Q: The target is an N-acetyltransferase domain-containing protein from Roseivirga, possibly just one domain of it: MESRLKSDDLGGEFQVWEGEAKVAYMMFSKPFADRIIIQHTQVDQSQKGKGLGKLLFDQMIDYATKNGLLVVPRCNFTQRMFEKYPEYRGLL

The starting binder is a nanobody, numbered sequentially along its chain: QVQLQESGGGLVQAGGSLRLSCAASGSTSGIFLMGWYRQAPGKEREFVATILLGGHAAYADSVKGRFTISRDNAKNTVYLQMNSLKPEDTAVYYCAVNVRLPSGTRATKRYWGQGTQVTVSS

Predicted complex (target, then binder):
């Protein structure tokens, strides 16, 4: 499993790869310089139960923390993860 | 307004250690992130480490395993423990904090310290 980030000035995608297959991703937009909006999280059905959603979430948290960005969770998965891990709520 | 006071810089031999401190004062209730950045002569300021209010930390690859960031929330103070120092760590180290602006807005602002010199001799 390999984590990748594809991004530009307007947004991007946190990704998990298994070999040459993208098996999970988290899409975000960046309409302002100080925040990202998490719009969608997808994990391939065949990969469910392997913690790939958490891997994407951790990658996103690290990115936001490194870059000093607030996070606006617009997808249900990300909202539930912030409820589950209150230590990251300082980013909301 | 937030004011930042760094301390702990100095001259140290390669392989040595230093601990930087940065105390935040003023309107500190909105601080959600504290961090360290550095700038070597002729280079751009670069990220070193940051830490969230809840304790999650992120590091630049060049310092991972050697530097540890921590914070004391009661004192609004962030620390950078720098071990196994190398000459390439020589820089002015800046403390920074990110603050949520007052209610009714989601805007944020970053405040910077004056910097503290760290010099690592070979």
């Amino acid at each position: 499993m390999e984590s990748r980030l594809k991004s530009d000035d307007l947004g991007g995608e946190f990704q998990v790869w298994e070999g040459e297959a993208k098996v999970a991703y988290m899409m975000f937009s960046k309409p302002f310089a100080d925040r990202i909006i998490i719009q969608h999280t997808q994990v391939d059905q065949s990969q469910k139960g392997k913690g790939l959603g958490k891997l994407l979430f951790d990658q996103m948290i690290d990115y936001a923390t490194k870059n000093g960005l607030l996070v606006v969770p617009r997808c249900n998965f990300t909202q539930r993860m912030f409820e589950k891990y209150p230590e990251y709520r300082g980013l909301l | 307004q937030v004011q930042l006071q760094e301390s702990g810089g100095g001259l140290v031999q390669a392989g040595g250690s230093l601990r930087l401190s940065c105390a935040a004062s003023g309107s500190t209730s909105g601080i959600f992130l504290m961090g360290w950045y550095r700038q070597a002569p002729g280079k751009e300021r670069e990220f070193v480490a940051t830490i969230l209010l809840g304790g999650h930390a992120a590091y630049a690859d060049s310092v991972k395993g050697r530097f540890t960031i921590s914070r004391d929330n009661a004192k609004n103070t962030v620390y950078l423990q720098m071990n196994s120092l190398k000459p390439e760590d020589t820089a002015v180290y800046y403390c920074a904090v990110n603050v949520r602006l007052p209610s009714g807005t989601r805007a944020t602002k970053r405040y910077w310290g004056q910097g503290t010199q760290v010099t690592v001799s070979s």

How does it sit?

A: All structures and outcomes here come from computation, not experiment. The nanobody's CDR2 residues Thr50, Leu52, His56 and Ala58, with framework Phe47, cover a helical surface formed by target Ile61, Thr65, Lys66, Tyr88 and Leu91. In CDR1, Phe32 rests on target Leu70, and Leu33 on Thr65 and Gly68. CDR3 hydrogen-bonds to target Asp34, Arg35, Gly68, Gly90 and Leu92, mostly through backbone atoms.

Q: What happens with Leu33Val, Arg100Tyr and Thr108Arg?

A: This mutant is a far poorer predicted binder, with no reliable placement. It alters Leu33's packing, Arg100's hydrogen bonds to the backbone of target Gly90 and Leu92, and Thr108's bonds to target Asp34. Any of these could be responsible.

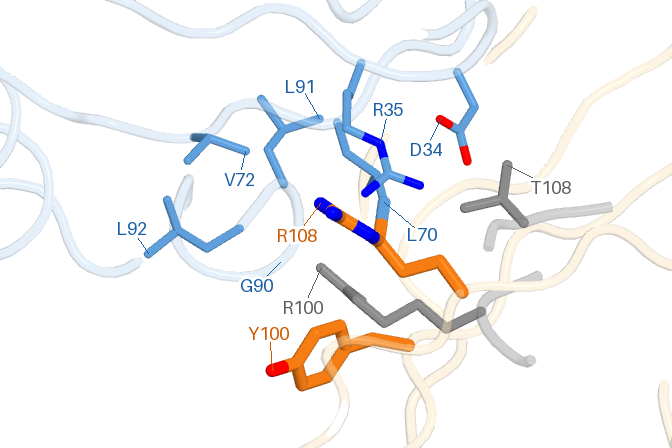
Thr108Arg and Arg100Tyr near target Asp34, Gly90 and Leu92, with old side chains gray, new ones orange and target residues blue. In every panel, a dashed line is a polar contact in that particular model; a bond that most other predictions lack is treated as absent in the text.

Q: And Arg106Pro, Ala107Ser and Thr108Ser in CDR3?

A: They give a better predicted binder, now the best design so far. Arg106 sat near target Arg35, positive beside positive. Proline keeps the backbone hydrogen bond there and adds contact with target Val72, plausibly trading repulsion for nonpolar packing. Ser107 stays peripheral, while Ser108 keeps the backbone bond to target Asp34 and contact with Leu70 but loses a second bond to Asp34. The changes share the credit.

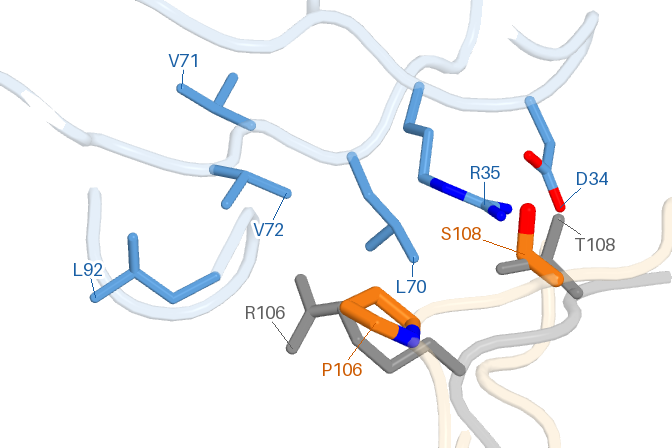
Arg106Pro and Thr108Ser beside target Asp34, Arg35, Leu70 and Val72.

Q: What about Leu33Gln, Leu52Asn and Ala58Asn?

A: The result is a much poorer predicted binder that finds no dependable pose. Leu33 and Ala58 lay against the target's Thr65 helix, and Leu52 against its Tyr88 and Leu91. Polar amides probably suit these packing roles badly.

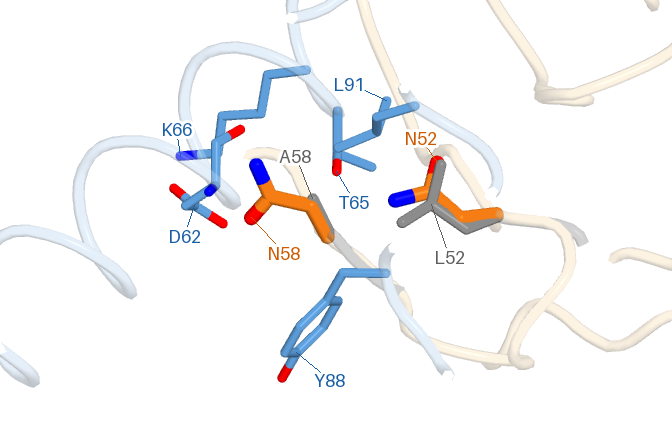
Ala58Asn and Leu52Asn, overlaid on the earlier pose, near target Thr65, Lys66, Tyr88 and Leu91.

Q: How does Arg110Lys fare?

A: It is a better predicted binder and becomes the best design so far. This CDR3 arginine only grazed target Asn67 and Gly68, and lysine makes no lasting contact, so the contacts leave the gain unexplained.

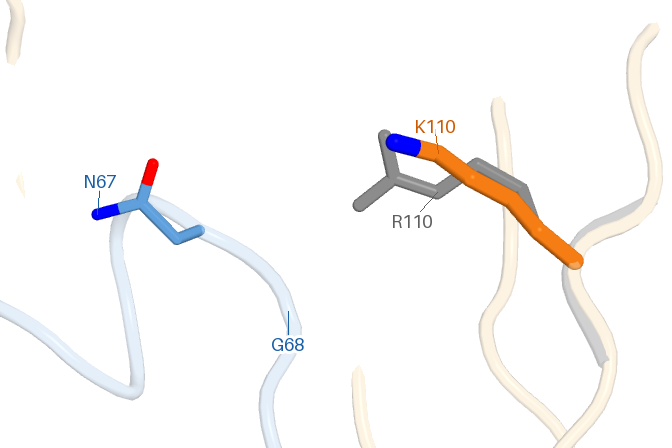
Arg110Lys near target Asn67 and Gly68.

Q: And Lys109Arg next door?

A: That is an about equally good predicted binder, and the change is not kept. Both side chains are positive, and neither steadily touches the target.

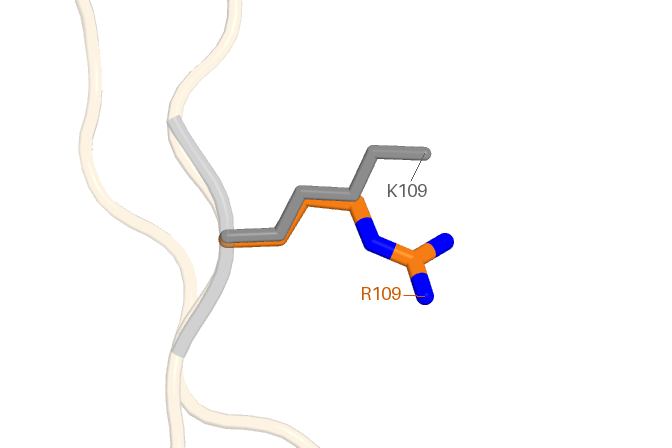
Lys109Arg, with no target residue close enough to draw.

Q: What do Phe32Asp, Tyr59Asp and Ser107Arg do?

A: They make a far poorer predicted binder, whose position is uncertain. Phe32 covered target Leu70 and Leu91, whereas Tyr59 and Ser107 only brushed the target. A charge against those leucines is a likely cost, though it is not tested alone.

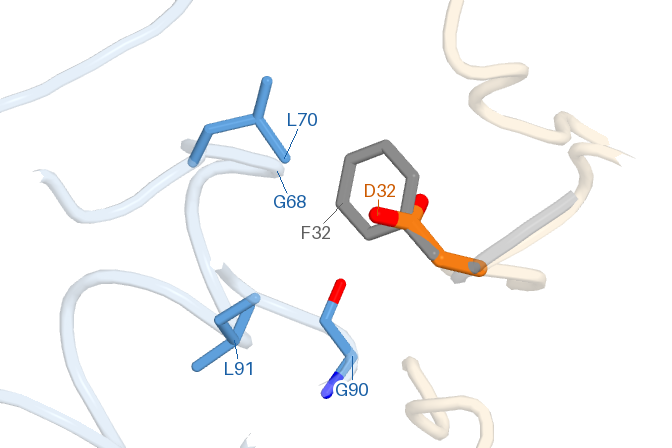
Phe32Asp, overlaid on the earlier pose, near target Leu70 and Leu91.

Q: What of Leu52Pro, Arg100Leu and Ser107Lys?

A: This is a much poorer predicted binder, without a trustworthy pose. Proline may distort CDR2 where Leu52 met target Leu91. Leucine's side chain cannot replace Arg100's hydrogen bonds, and Lys107 would bring positive charge near target Arg35.

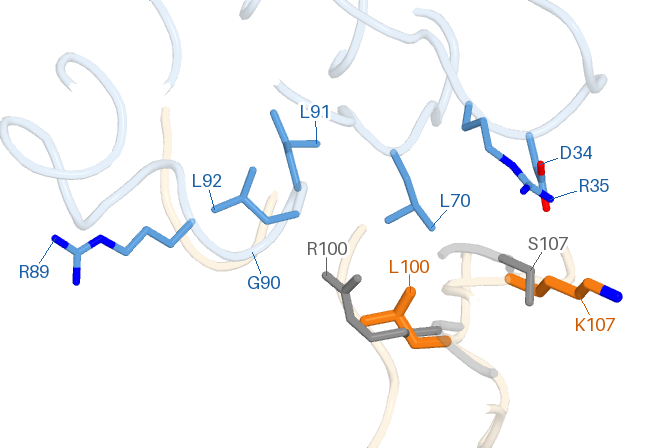
Arg100Leu and Ser107Lys, overlaid on the earlier pose, near target Arg35, Gly90 and Leu92.

Q: How about His56Tyr, Val99Arg and Pro106Arg?

A: The mutant is a far poorer predicted binder, and it sits differently. His56 touched target Ile61, Thr65 and Tyr88, but the tyrosine lands on Leu70 and Gly90. Arg106 leaves target Arg35 and Val72 for a salt bridge with Asp62, close to positive Lys66. Position 99 makes no steady contact either way.

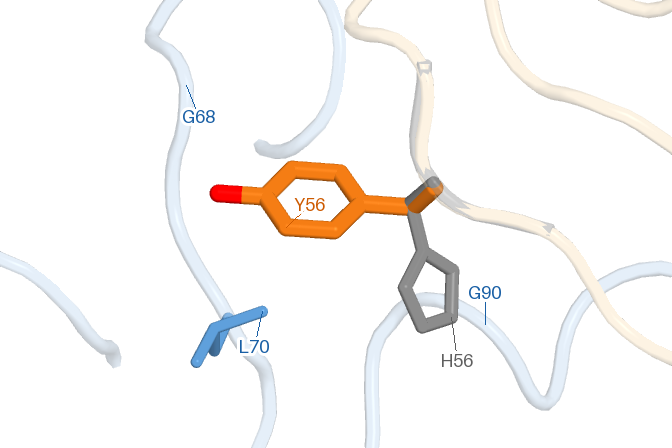
His56Tyr, with the old binder overlaid on the new pose, near target Leu70 and Gly90.

Q: And Gly54His, Asn98Leu and Thr105Gln?

A: These yield a much poorer predicted binder, also in a different pose. Asn98 hydrogen-bonded to the backbone of target Gly68, while leucine meets Tyr88 instead. Position 54 shifts from skimming target Glu87 to skimming Thr65 and Gly68, and position 105 loses its faint touch on Arg35. No single cause can be picked out.

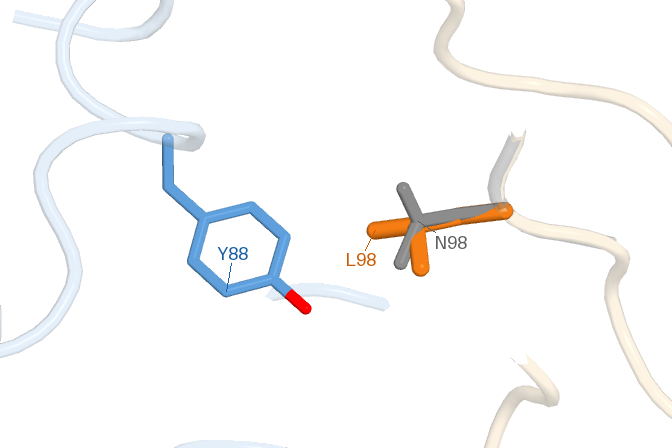
Asn98Leu, with the old binder overlaid on the new pose, beside target Tyr88.

Q: What comes of Thr50Asn, Leu53Ile and Lys109Arg?

A: They produce a better predicted binder, which takes over as the best design so far. Thr50 bonded to the backbone of target Thr65. Asparagine's longer amide reaches the backbone of both Thr65 and Lys66, a plausible source of the gain, though Asn98's bond to target Gly68 disappears. Ile53 now just reaches target Gly90, and Arg109, neutral in effect earlier, still has no steady partner.

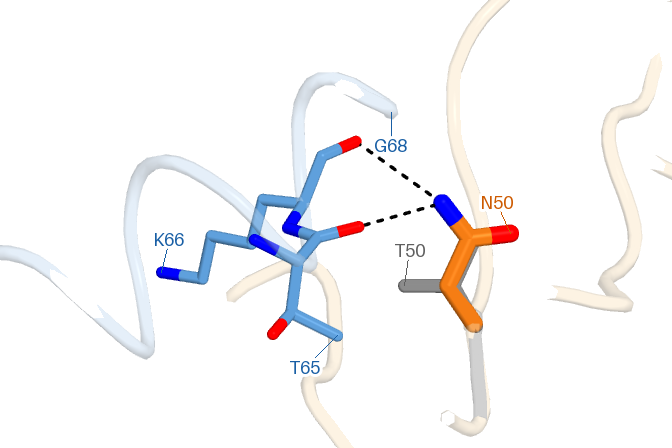
Thr50Asn beside target Thr65, Lys66 and Gly68.

Q: What about Phe32Val, His56Thr and Ala58Leu?

A: That mutant is a far poorer predicted binder and cannot be placed with confidence. Two rings shrink: Phe32 over target Leu70, Gly90 and Leu91, and His56 over Ile61, Thr65 and Tyr88. Meanwhile, leucine may crowd target Thr65 and Lys66, where alanine fitted.

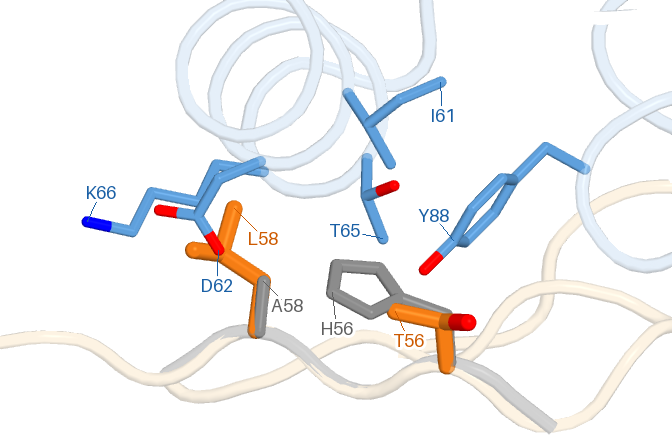
Ala58Leu and His56Thr, overlaid on the earlier pose, near target Ile61, Thr65, Lys66 and Tyr88.

Q: And Leu52Gln alone?

A: It is a poorer predicted binder. Glutamine still touches target Leu91 and adds a hydrogen bond to Thr65. Elsewhere, binder Ser107 gains bonds to target Asp34 and Arg35, but Pro106 loses its bond to Arg35 and Phe32 its contact with Gly90. The new bonds apparently do not compensate for these losses and a polar group beside Leu91.

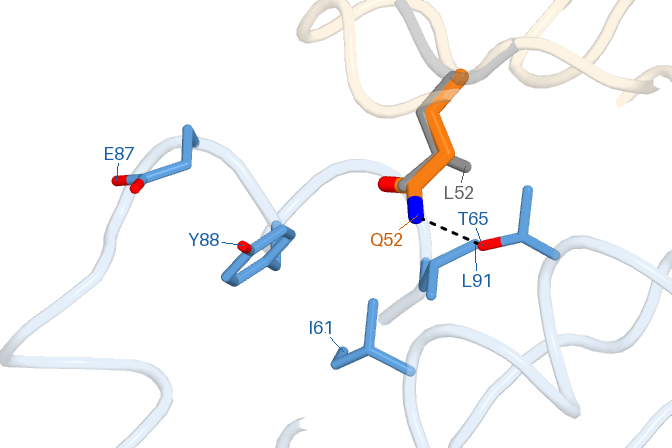
Leu52Gln near target Thr65 and Leu91.

Q: How do Gly54Asn, Ser107Leu and Ser108Asp fare?

A: They give a much poorer predicted binder, with no credible pose. Gly54 and Ser107 were marginal contacts, but Ser108 bonded to target Asp34 and touched Leu70. An aspartate there could repel the first and suit the second poorly.

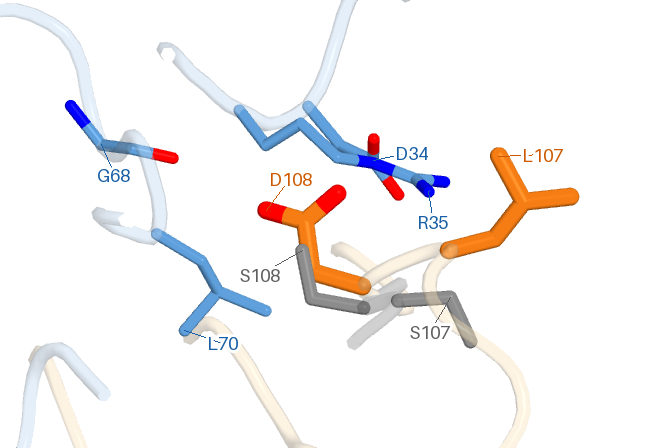
Ser108Asp and Ser107Leu, overlaid on the earlier pose, near target Asp34, Arg35 and Leu70.

Q: What happens with Phe32Ile, Tyr59His and Thr105Asn?

A: The mutant is a poorer predicted binder. Isoleucine keeps target Leu70 but loses Gly90 and Leu91, suggesting that the ring's reach matters. His59 grazes target Lys66 as tyrosine did, Asn105 loses touch with Arg35, and binder Asn98 regains its bond to Gly68.

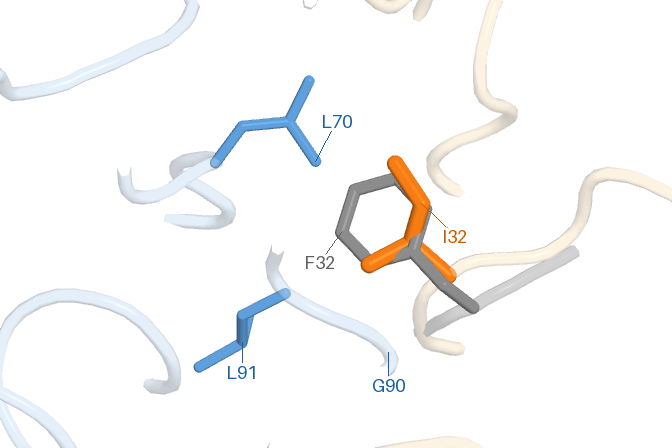
Phe32Ile near target Leu70, Gly90 and Leu91.

Q: And Ala58Arg?

A: It is a far poorer predicted binder. Arginine keeps contact with target Thr65 and Lys66 and gains a salt bridge to Asp62. However, binder Phe47 comes off Lys66, Asn50 stops packing against Thr65, and Leu33 shifts from Gly68 to Thr65. The bulk seems to unsettle its neighbours.

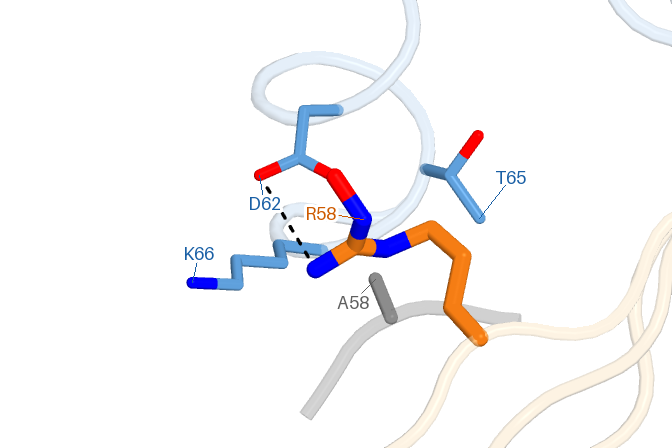
Ala58Arg beside target Asp62, Thr65 and Lys66.

Q: What about Gly54Lys, His56Phe and Ser107Asn?

A: This is a much poorer predicted binder, with an unreliable pose. Phenylalanine lacks the polar nitrogens of His56, which lay against target Ile61, Thr65 and Tyr88, and replacing Gly54 near target Glu87 may strain CDR2. Ser107 was peripheral. The effects cannot be separated.

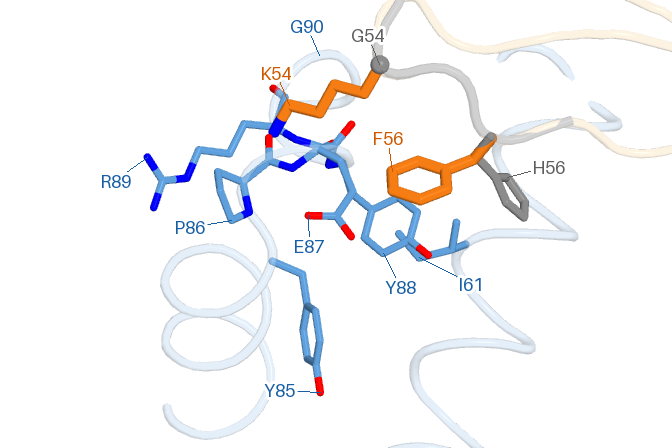
His56Phe and Gly54Lys, overlaid on the earlier pose, near target Ile61, Glu87 and Tyr88.

Q: Which design is best overall?

A: The one carrying Thr50Asn, Leu53Ile, Arg106Pro, Ala107Ser, Thr108Ser, Lys109Arg and Arg110Lys. It is a far better predicted binder than the start, with a confidently modelled interface: QVQLQESGGGLVQAGGSLRLSCAASGSTSGIFLMGWYRQAPGKEREFVANILIGGHAAYADSVKGRFTISRDNAKNTVYLQMNSLKPEDTAVYYCAVNVRLPSGTPSSRKYWGQGTQVTVSS

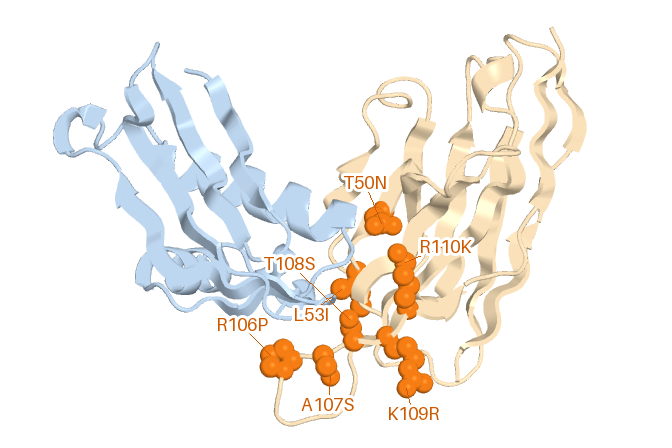
The final complex, with the target pale blue, the binder pale orange and side chains that differ from the start as orange spheres.

Q: What does this target want from a binder?

A: The predictions favor nonpolar cover for target Leu70 and Leu91, from an aromatic at binder position 32 and leucine at 52. Along the target's Thr65 helix, they favor small Ala58, His56 and a backbone-bonding amide at 50, flanked by Leu33 and Phe47. In CDR3, they favor Arg100 bonding to target Gly90 and Leu92, proline at 106 against Val72, and a small uncharged residue at 108 beside Asp34. Lysine is preferred to arginine at 110, for unclear reasons.

The clearest things to avoid, each tested alone, are a bulky arginine at 58 and a polar glutamine at 52, even though they add a salt bridge or hydrogen bonds. The other preferences, including avoiding like charges near target Asp34 and Arg35, rest on combined changes and are less certain.